Designing an antibody against Darcynin 1

A glutamate on a helix of the bacterial protein Darcynin 1 sits cradled by the backbone of an antibody loop. That antibody, an Fv with heavy and light variable domains, is the starting point for the mutants below. All structures and binding effects here are model predictions, and experiments might show something different.

Target sequence: MNHCFLMVQVLPAWLRLSRSERNRLFESEVLSLLPKHPGVSLRHFDCEAYTALCSDVLMLAVPDARALHFFVEALKDSALITEPYFEIRQIIPAWEDGFRAYEAGQEPKVMP

Starting antibody: VH: QITLKESGPTLVKPTQTLTLTCTFSGFSPDDIVRLDSWIRQPPGKALEWLASIGYLGGEYYNPSLKSRLTVTKDTSKNQVVLTMTNMDPVDTATYYCARELGPGLGYWGQGTLVTVSS VL: DIQMTQSPSSLSTSVGDRVTITCRASQDIEDDLAWYQQKPGKAPKLLIYDATNLQSGVASRFSGSGSGTDFTFTISSLQPEDVATYFCQQFDWESQTFGQGTKLEIK

Predicted complex (target, then binder):
Amino acid sequence: MNHCFLMVQVLPAWLRLSRSERNRLFESEVLSLLPKHPGVSLRHFDCEAYTALCSDVLMLAVPDARALHFFVEALKDSALITEPYFEIRQIIPAWEDGFRAYEAGQEPKVMP
Amino acid sequence: QITLKESGPTLVKPTQTLTLTCTFSGFSPDDIVRLDSWIRQPPGKALEWLASIGYLGGEYYNPSLKSRLTVTKDTSKNQVVLTMTNMDPVDTATYYCARELGPGLGYWGQGTLVTVSS
Amino acid sequence: DIQMTQSPSSLSTSVGDRVTITCRASQDIEDDLAWYQQKPGKAPKLLIYDATNLQSGVASRFSGSGSGTDFTFTISSLQPEDVATYFCQQFDWESQTFGQGTKLEIK
Repeated sequence: MNHCFLMVQVLPAWLRLSRSERNRLFESEVLSLLPKHPGVSLRHFDCEAYTALCSDVLMLAVPDARALHFFVEALKDSALITEPYFEIRQIIPAWEDGFRAYEAGQEPKVMP
Repeated sequence: QITLKESGPTLVKPTQTLTLTCTFSGFSPDDIVRLDSWIRQPPGKALEWLASIGYLGGEYYNPSLKSRLTVTKDTSKNQVVLTMTNMDPVDTATYYCARELGPGLGYWGQGTLVTVSS
Repeated sequence: DIQMTQSPSSLSTSVGDRVTITCRASQDIEDDLAWYQQKPGKAPKLLIYDATNLQSGVASRFSGSGSGTDFTFTISSLQPEDVATYFCQQFDWESQTFGQGTKLEIK
């Protein structure tokens, strides 16, 4: 397992914030965690226009399940979740192209 | 070579506005999780954080000085700018810019002494 | 506002001695603490981040410990080049607070 997709739903408290306040909070509560969790990287996707399942997806690349666990725990402790500004709807761990590793007789490698 | 360099006036009269620029060079464009801070140190005294600005443009201010401070950035020039209004002789200090990429302020400029006097 | 209280304010000791500097936060800051060394006329240099982690390129005689409100910085065997002022810092993207500093000298 080398990736995780966090499906999150924006809540009304977030929508009442200005763009400047949203940028500040995303930086201070989410991006600031990444230096403390070596090997974890994050990409953010807007999907509210395309699905009712969630408003956003956070795609995490992780070195292992322990790193994923620690990062998700830190995220749950952040103001983004505790205020709350967002709700975590789903946590979807995955192996990138895991079927290829199975066909080759090798386990998938953790992405950097 | 990674460098941070503060530039701006070294002498300012009371009530004037100070504008300082920090120019960053040698950093990878892929270093997007970053925080840039302005910190000052009066001669022989402790360091004092003034303001910071993040990659997405989030602005963070020392609450005791917030009414006097503005931090901005120009990403195309790799610059961060501090503006401090209504300067007073007690604001005489060495002003540093610093960058966090990993935890803590790992990269510092050499500092620039700003003297506020008549 | 978080206040950082650092002690002692100055310290004079001998080469080879163990040096201990403490820092207390006015509230729980978890491990959001850094230690810096500053030599006269120079910018601070980061030594320890997240209370206990040694910054790359920093000598192994430097270490940090603690969490919550009470933090300790240690030089296991003082070297002549360690004469400097040392600062602790509570570091968070929303706010940063420095201790008053500890001036370290050799007898």

Numbering runs sequentially along each chain. Antibody residues are marked heavy or light, and unmarked ones belong to the target.

The glutamate is E27, which hydrogen bonds to the backbone of heavy Y55 through G58 in CDR-H2. Nearby, heavy V33 rests against L31 and P35, and light W93 covers E27, S28 and S32. Salt bridges join light E94 to R24, and light D31, D32 and D50 to K36.

1. The first mutant is heavy Y60→W/P103→R. The CDR-H2 tyrosine lies against R24 and S28 and hydrogen bonds to E27 and the R24 backbone, while the CDR-H3 proline touches P35. The pair comes out ahead in the prediction and becomes the best design so far. Tryptophan rests on R24 and E27, and the heavy E59 backbone now bonds to R24, though a few other contacts lapse. The arginine finds no steady partner, and neither mutation can be credited alone.

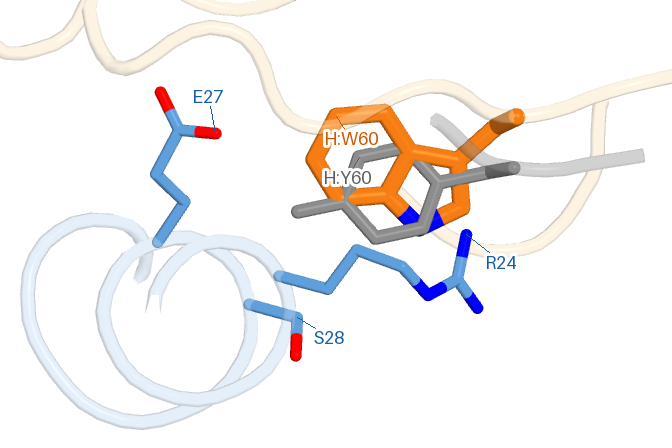
Heavy Y60→W, with the old side chain in gray, the new one in orange and target R24, E27 and S28 in blue. Each close-up shows one of several predicted models, with close polar atoms joined by dashes; a bond that most other predictions lack is treated as absent in the text.

2. Heavy G102→N adds a side chain to a CDR-H3 glycine that only grazes P35. The predicted effect is strongly negative, and the antibody can no longer be placed reliably. Glycine allows tight turns, so this version of the loop may need its flexibility or small size.

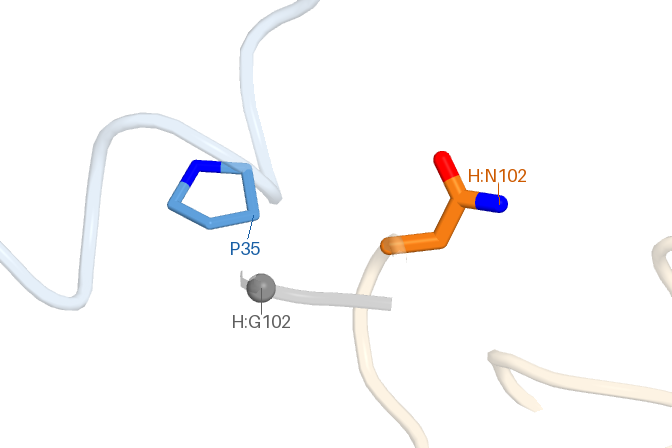
Heavy G102→N beside target P35.

3. Heavy Y55→K/G102→I replaces the same glycine, along with a tyrosine whose backbone bonds to E27. This mutant is expected to be a much weaker binder. No dependable binding geometry emerges, and either mutation, or both, could be responsible.

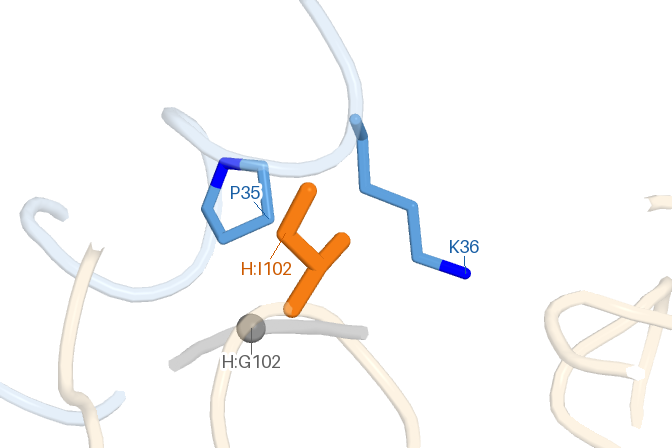
Heavy G102→I laid onto the earlier design's pose, with target P35 and K36.

4. Heavy L56→K changes a CDR-H2 leucine that meets N23 and E27 through both packing and backbone hydrogen bonds. It falls far behind in the prediction, with no convincing pose. Lysine might look like a natural partner for E27, but this side chain probably faces a surface where burying a charge is costly.

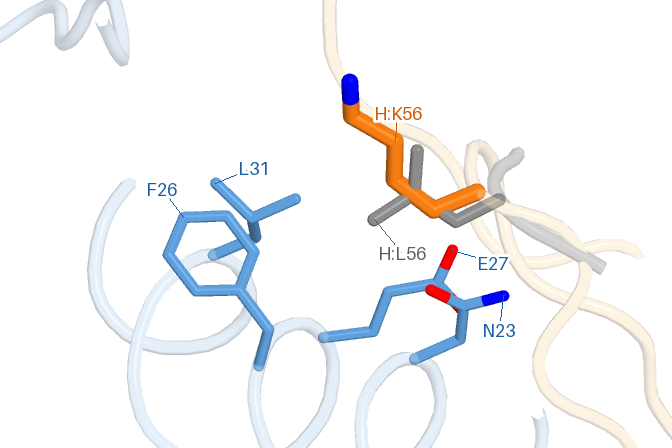
Heavy L56→K among target N23, F26, E27 and L31.

5. Heavy Y55→R alters only the tyrosine, whose link to E27 runs through its backbone. A much weaker binder is predicted, and its placement is uncertain. Arginine could in principle make the same backbone bond, so the ring may help shape the loop. That would also fit the lysine in mutant 3.

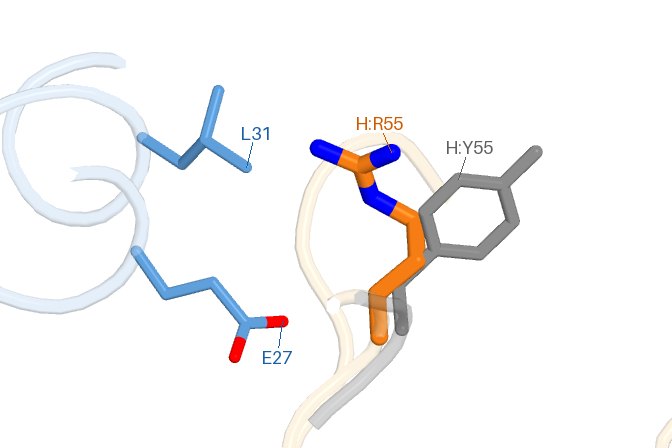
Heavy Y55→R laid onto the earlier design's pose, with target E27 and L31.

6. Heavy G102→V puts a small branched residue where glycine brushes P35. The predicted effect is negative, though less so than with asparagine. There is no trustworthy pose to inspect, but the loop as it stands again seems to accommodate a side chain poorly.

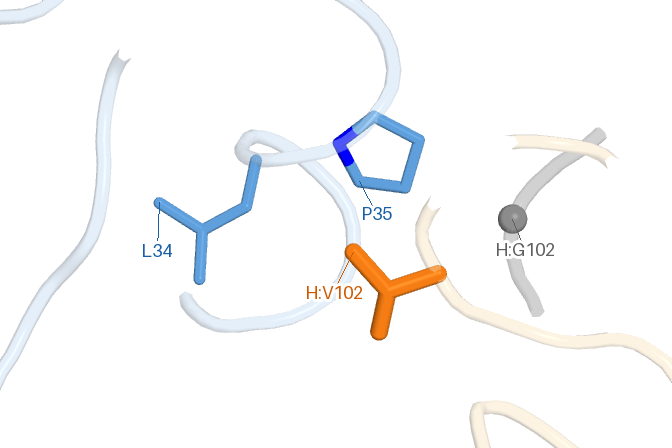
Heavy G102→V on the earlier design's pose, near target L34 and P35.

7. Light W93→Q replaces the CDR-L3 ring spanning E27, S28 and S32. The mutant comes out behind in the prediction. Glutamine still touches S28 and adds a hydrogen bond to E29, while light D50 loses its salt bridge to K36. The new bond and some added CDR-H2 contacts apparently cannot replace a broad aromatic face.

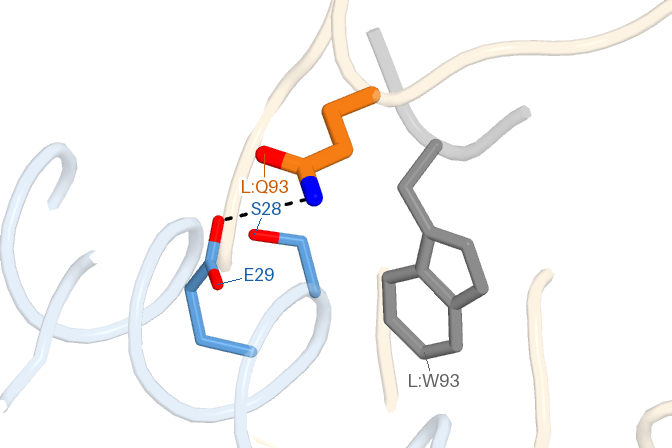
Light W93→Q with target S28 and E29, the old binder laid onto the new pose.

8. Heavy L56→Y offers a ring in place of the leucine against N23 and E27. Predicted binding is about level, so leucine stays. Tyrosine keeps the backbone bonds and leans on F26, E27 and L31. Taken with the lysine result, this suggests that the position accepts different shapes if they are largely hydrophobic.

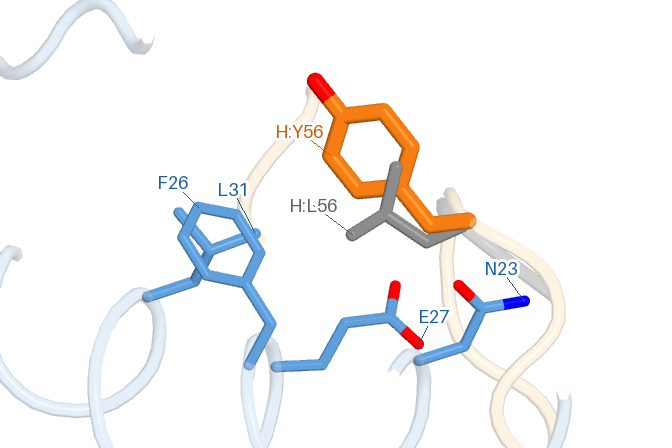
Heavy L56→Y among target N23, F26, E27 and L31.

9. Heavy E100→L removes a CDR-H3 charge that has no lasting contact with the target. The predicted effect is positive, and the mutation joins the best design so far. Leucine makes no steady contact either, but heavy R103 now settles against P35 and K36, while the light D50 salt bridge lapses. The benefit is probably indirect, perhaps through the shape of the loop.

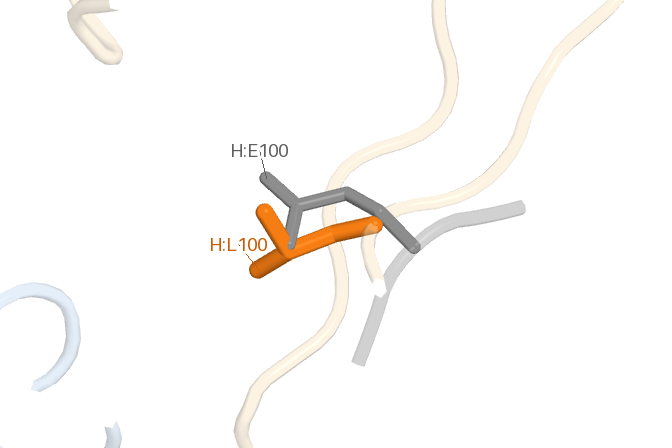
Heavy E100→L, with no target residue close enough to draw.

10. Heavy G57→D/W60→Y changes a glycine that skims E27 and returns the tryptophan on R24 and E27 to tyrosine. The prediction hardly moves, and neither mutation is kept. The aspartate's backbone bonds to E27 and tyrosine recovers its hydrogen bonds, but heavy I32 leaves L31 and heavy E59 releases R24. Gains and losses may simply cancel.

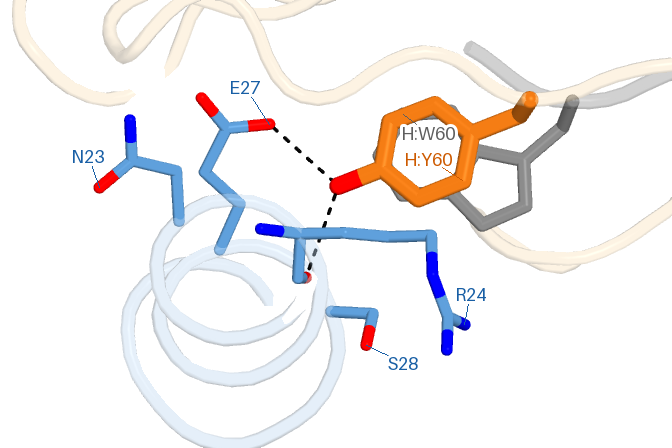
Heavy W60→Y with target N23, R24, E27 and S28.

11. Heavy G102→N again replaces the glycine at the edge of P35, now with heavy L100 nearby. This mutant is expected to be a stronger binder and is carried forward. Asparagine itself scarcely reaches P35, but the heavy G57 backbone bonds to E27 and light D50 regains K36. Only heavy E100→L separates this design from mutant 2, so that change presumably lets the loop accommodate asparagine.

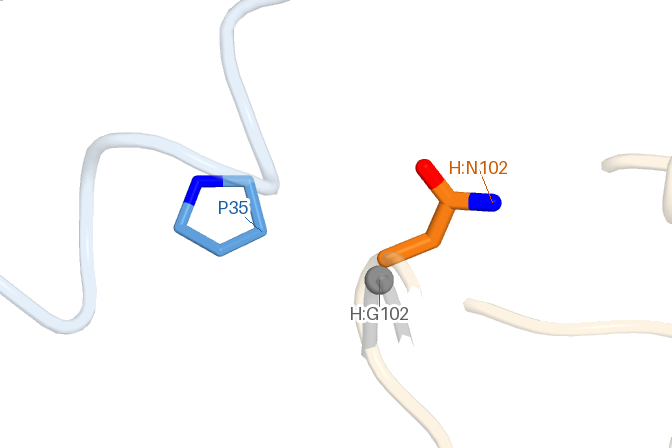
Heavy G102→N next to target P35.

12. Light E30→K reverses a CDR-L1 charge with no regular partner on the target. The predicted effect is neutral, and glutamate remains. Lysine finds no partner either, suggesting that the position lies outside the working interface.

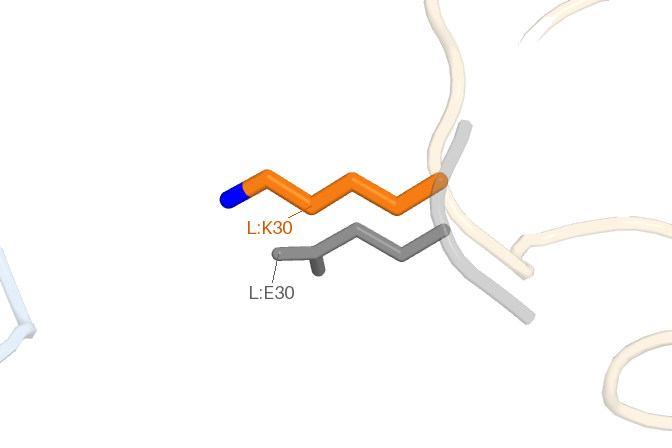
Light E30→K, with no target residue near enough to show.

13. Heavy G57→K/R103→W alters two loops. The glycine's backbone bonds to E27, while the arginine bonds to the S32 backbone and lies against P35 and the like-charged K36. The mutant lands far behind in the prediction and has no reliable pose. Lysine may distort the turn around E27, or tryptophan may fit poorly, but their effects cannot be separated.

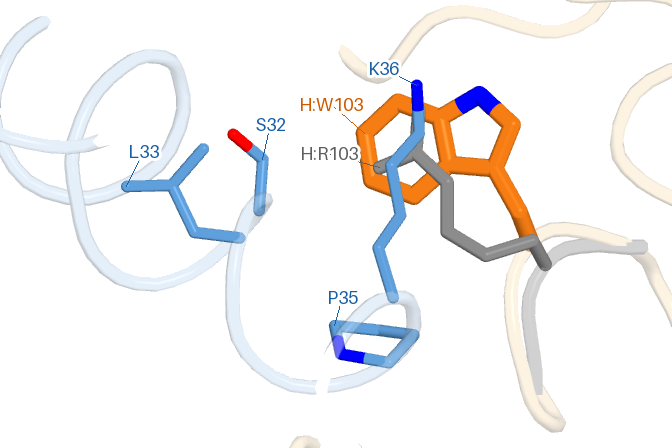
Heavy R103→W with target S32, L33, P35 and K36.

14. Heavy W60→K trades the ring lying on R24 and E27 for a flexible, charged chain. Predicted binding drops sharply, leaving the complex poorly defined. Both tryptophan and tyrosine are accommodated here, so the likely causes are the loss of a flat surface and repulsion from R24.

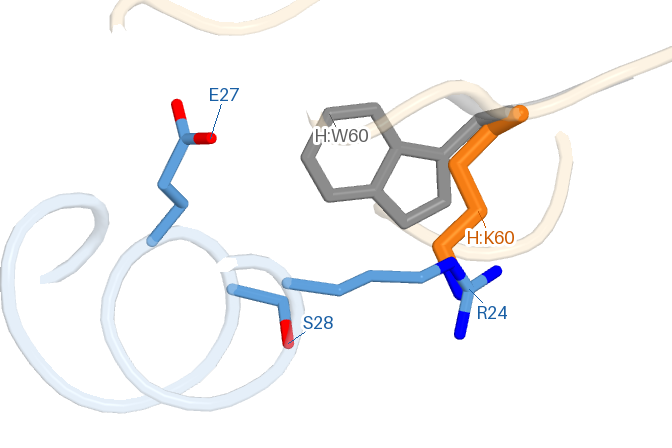
Heavy W60→K laid onto the earlier design's pose, with target R24, E27 and S28.

15. Heavy V33→R replaces a CDR-H1 valine nestled against L34 and P35. The predicted effect is large and negative. Arginine touches the same residues, but light D32 and D50 lose K36, and light E94 gives up its bridge to R24 and sits near the like-charged E29. A long, charged side chain on this nonpolar patch may push the whole antibody out of register.

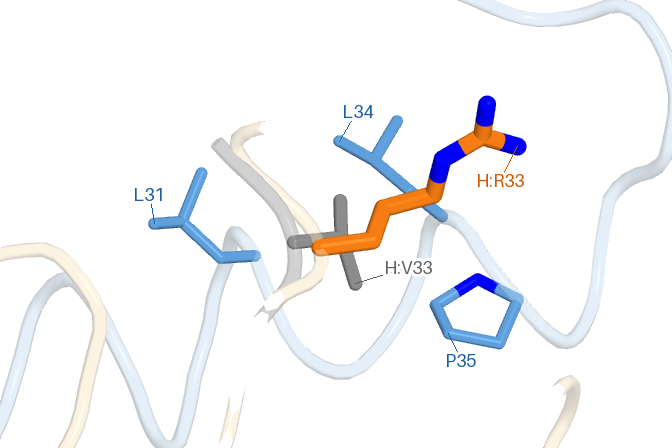
Heavy V33→R with target L31, L34 and P35.

16. Light D32→Q neutralizes an aspartate that forms a salt bridge with K36. The mutant is expected to bind about equally well and is not adopted. Glutamine holds no steady contact, but light D31 and D50 probably satisfy the lysine without it.

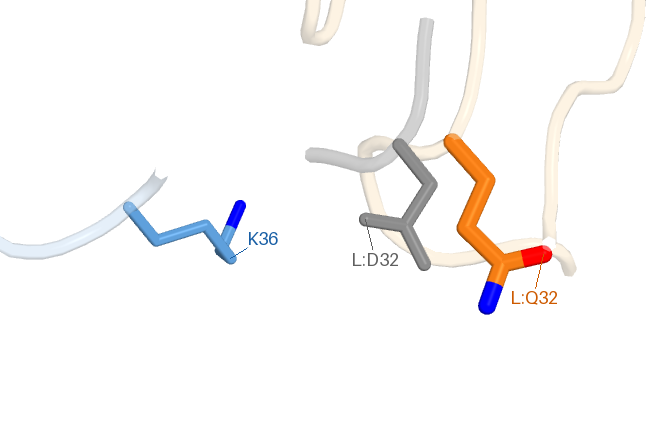
Light D32→Q beside target K36.

The best design overall is mutant 11, carrying heavy Y60→W/E100→L/G102→N/P103→R and an unchanged light chain. It comes out far ahead of the start in the prediction, with moderate confidence in its modelled interface.

Final antibody: VH: QITLKESGPTLVKPTQTLTLTCTFSGFSPDDIVRLDSWIRQPPGKALEWLASIGYLGGEWYNPSLKSRLTVTKDTSKNQVVLTMTNMDPVDTATYYCARLLNRGLGYWGQGTLVTVSS VL: DIQMTQSPSSLSTSVGDRVTITCRASQDIEDDLAWYQQKPGKAPKLLIYDATNLQSGVASRFSGSGSGTDFTFTISSLQPEDVATYFCQQFDWESQTFGQGTKLEIK

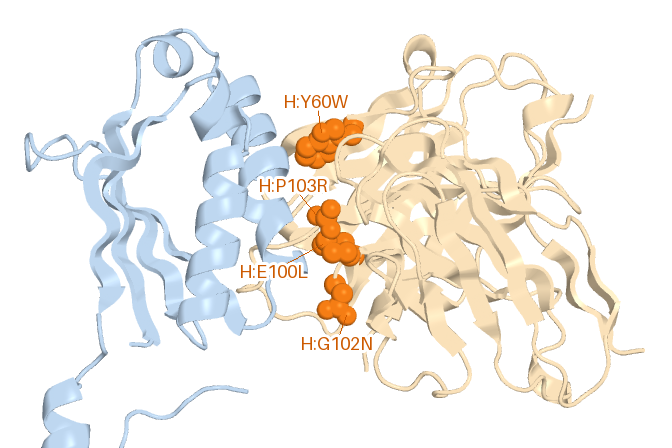
The final complex, with the target in pale blue, the binder in pale orange and side chains that differ from the start as orange spheres.

For this target, the predictions favor a CDR-H2 backbone wrapped around E27, with tyrosine at heavy 55, leucine or tyrosine at heavy 56, and an aromatic ring at heavy 60 against R24. They also favor a small hydrophobic residue at heavy 33 on L34 and P35, and a broad ring at light 93. Acidic light chain residues complement R24 and K36, although light D32 appears dispensable.

In CDR-H3, leucine is preferred over glutamate at heavy 100, and asparagine at heavy 102 is favored with that leucine but disfavored with the glutamate. The main thing to avoid is lysine or arginine at heavy 33, 55, 56 or 60. However inviting the charge on E27 looks, the predictions favor meeting it with backbone hydrogen bonds and surrounding it with uncharged side chains.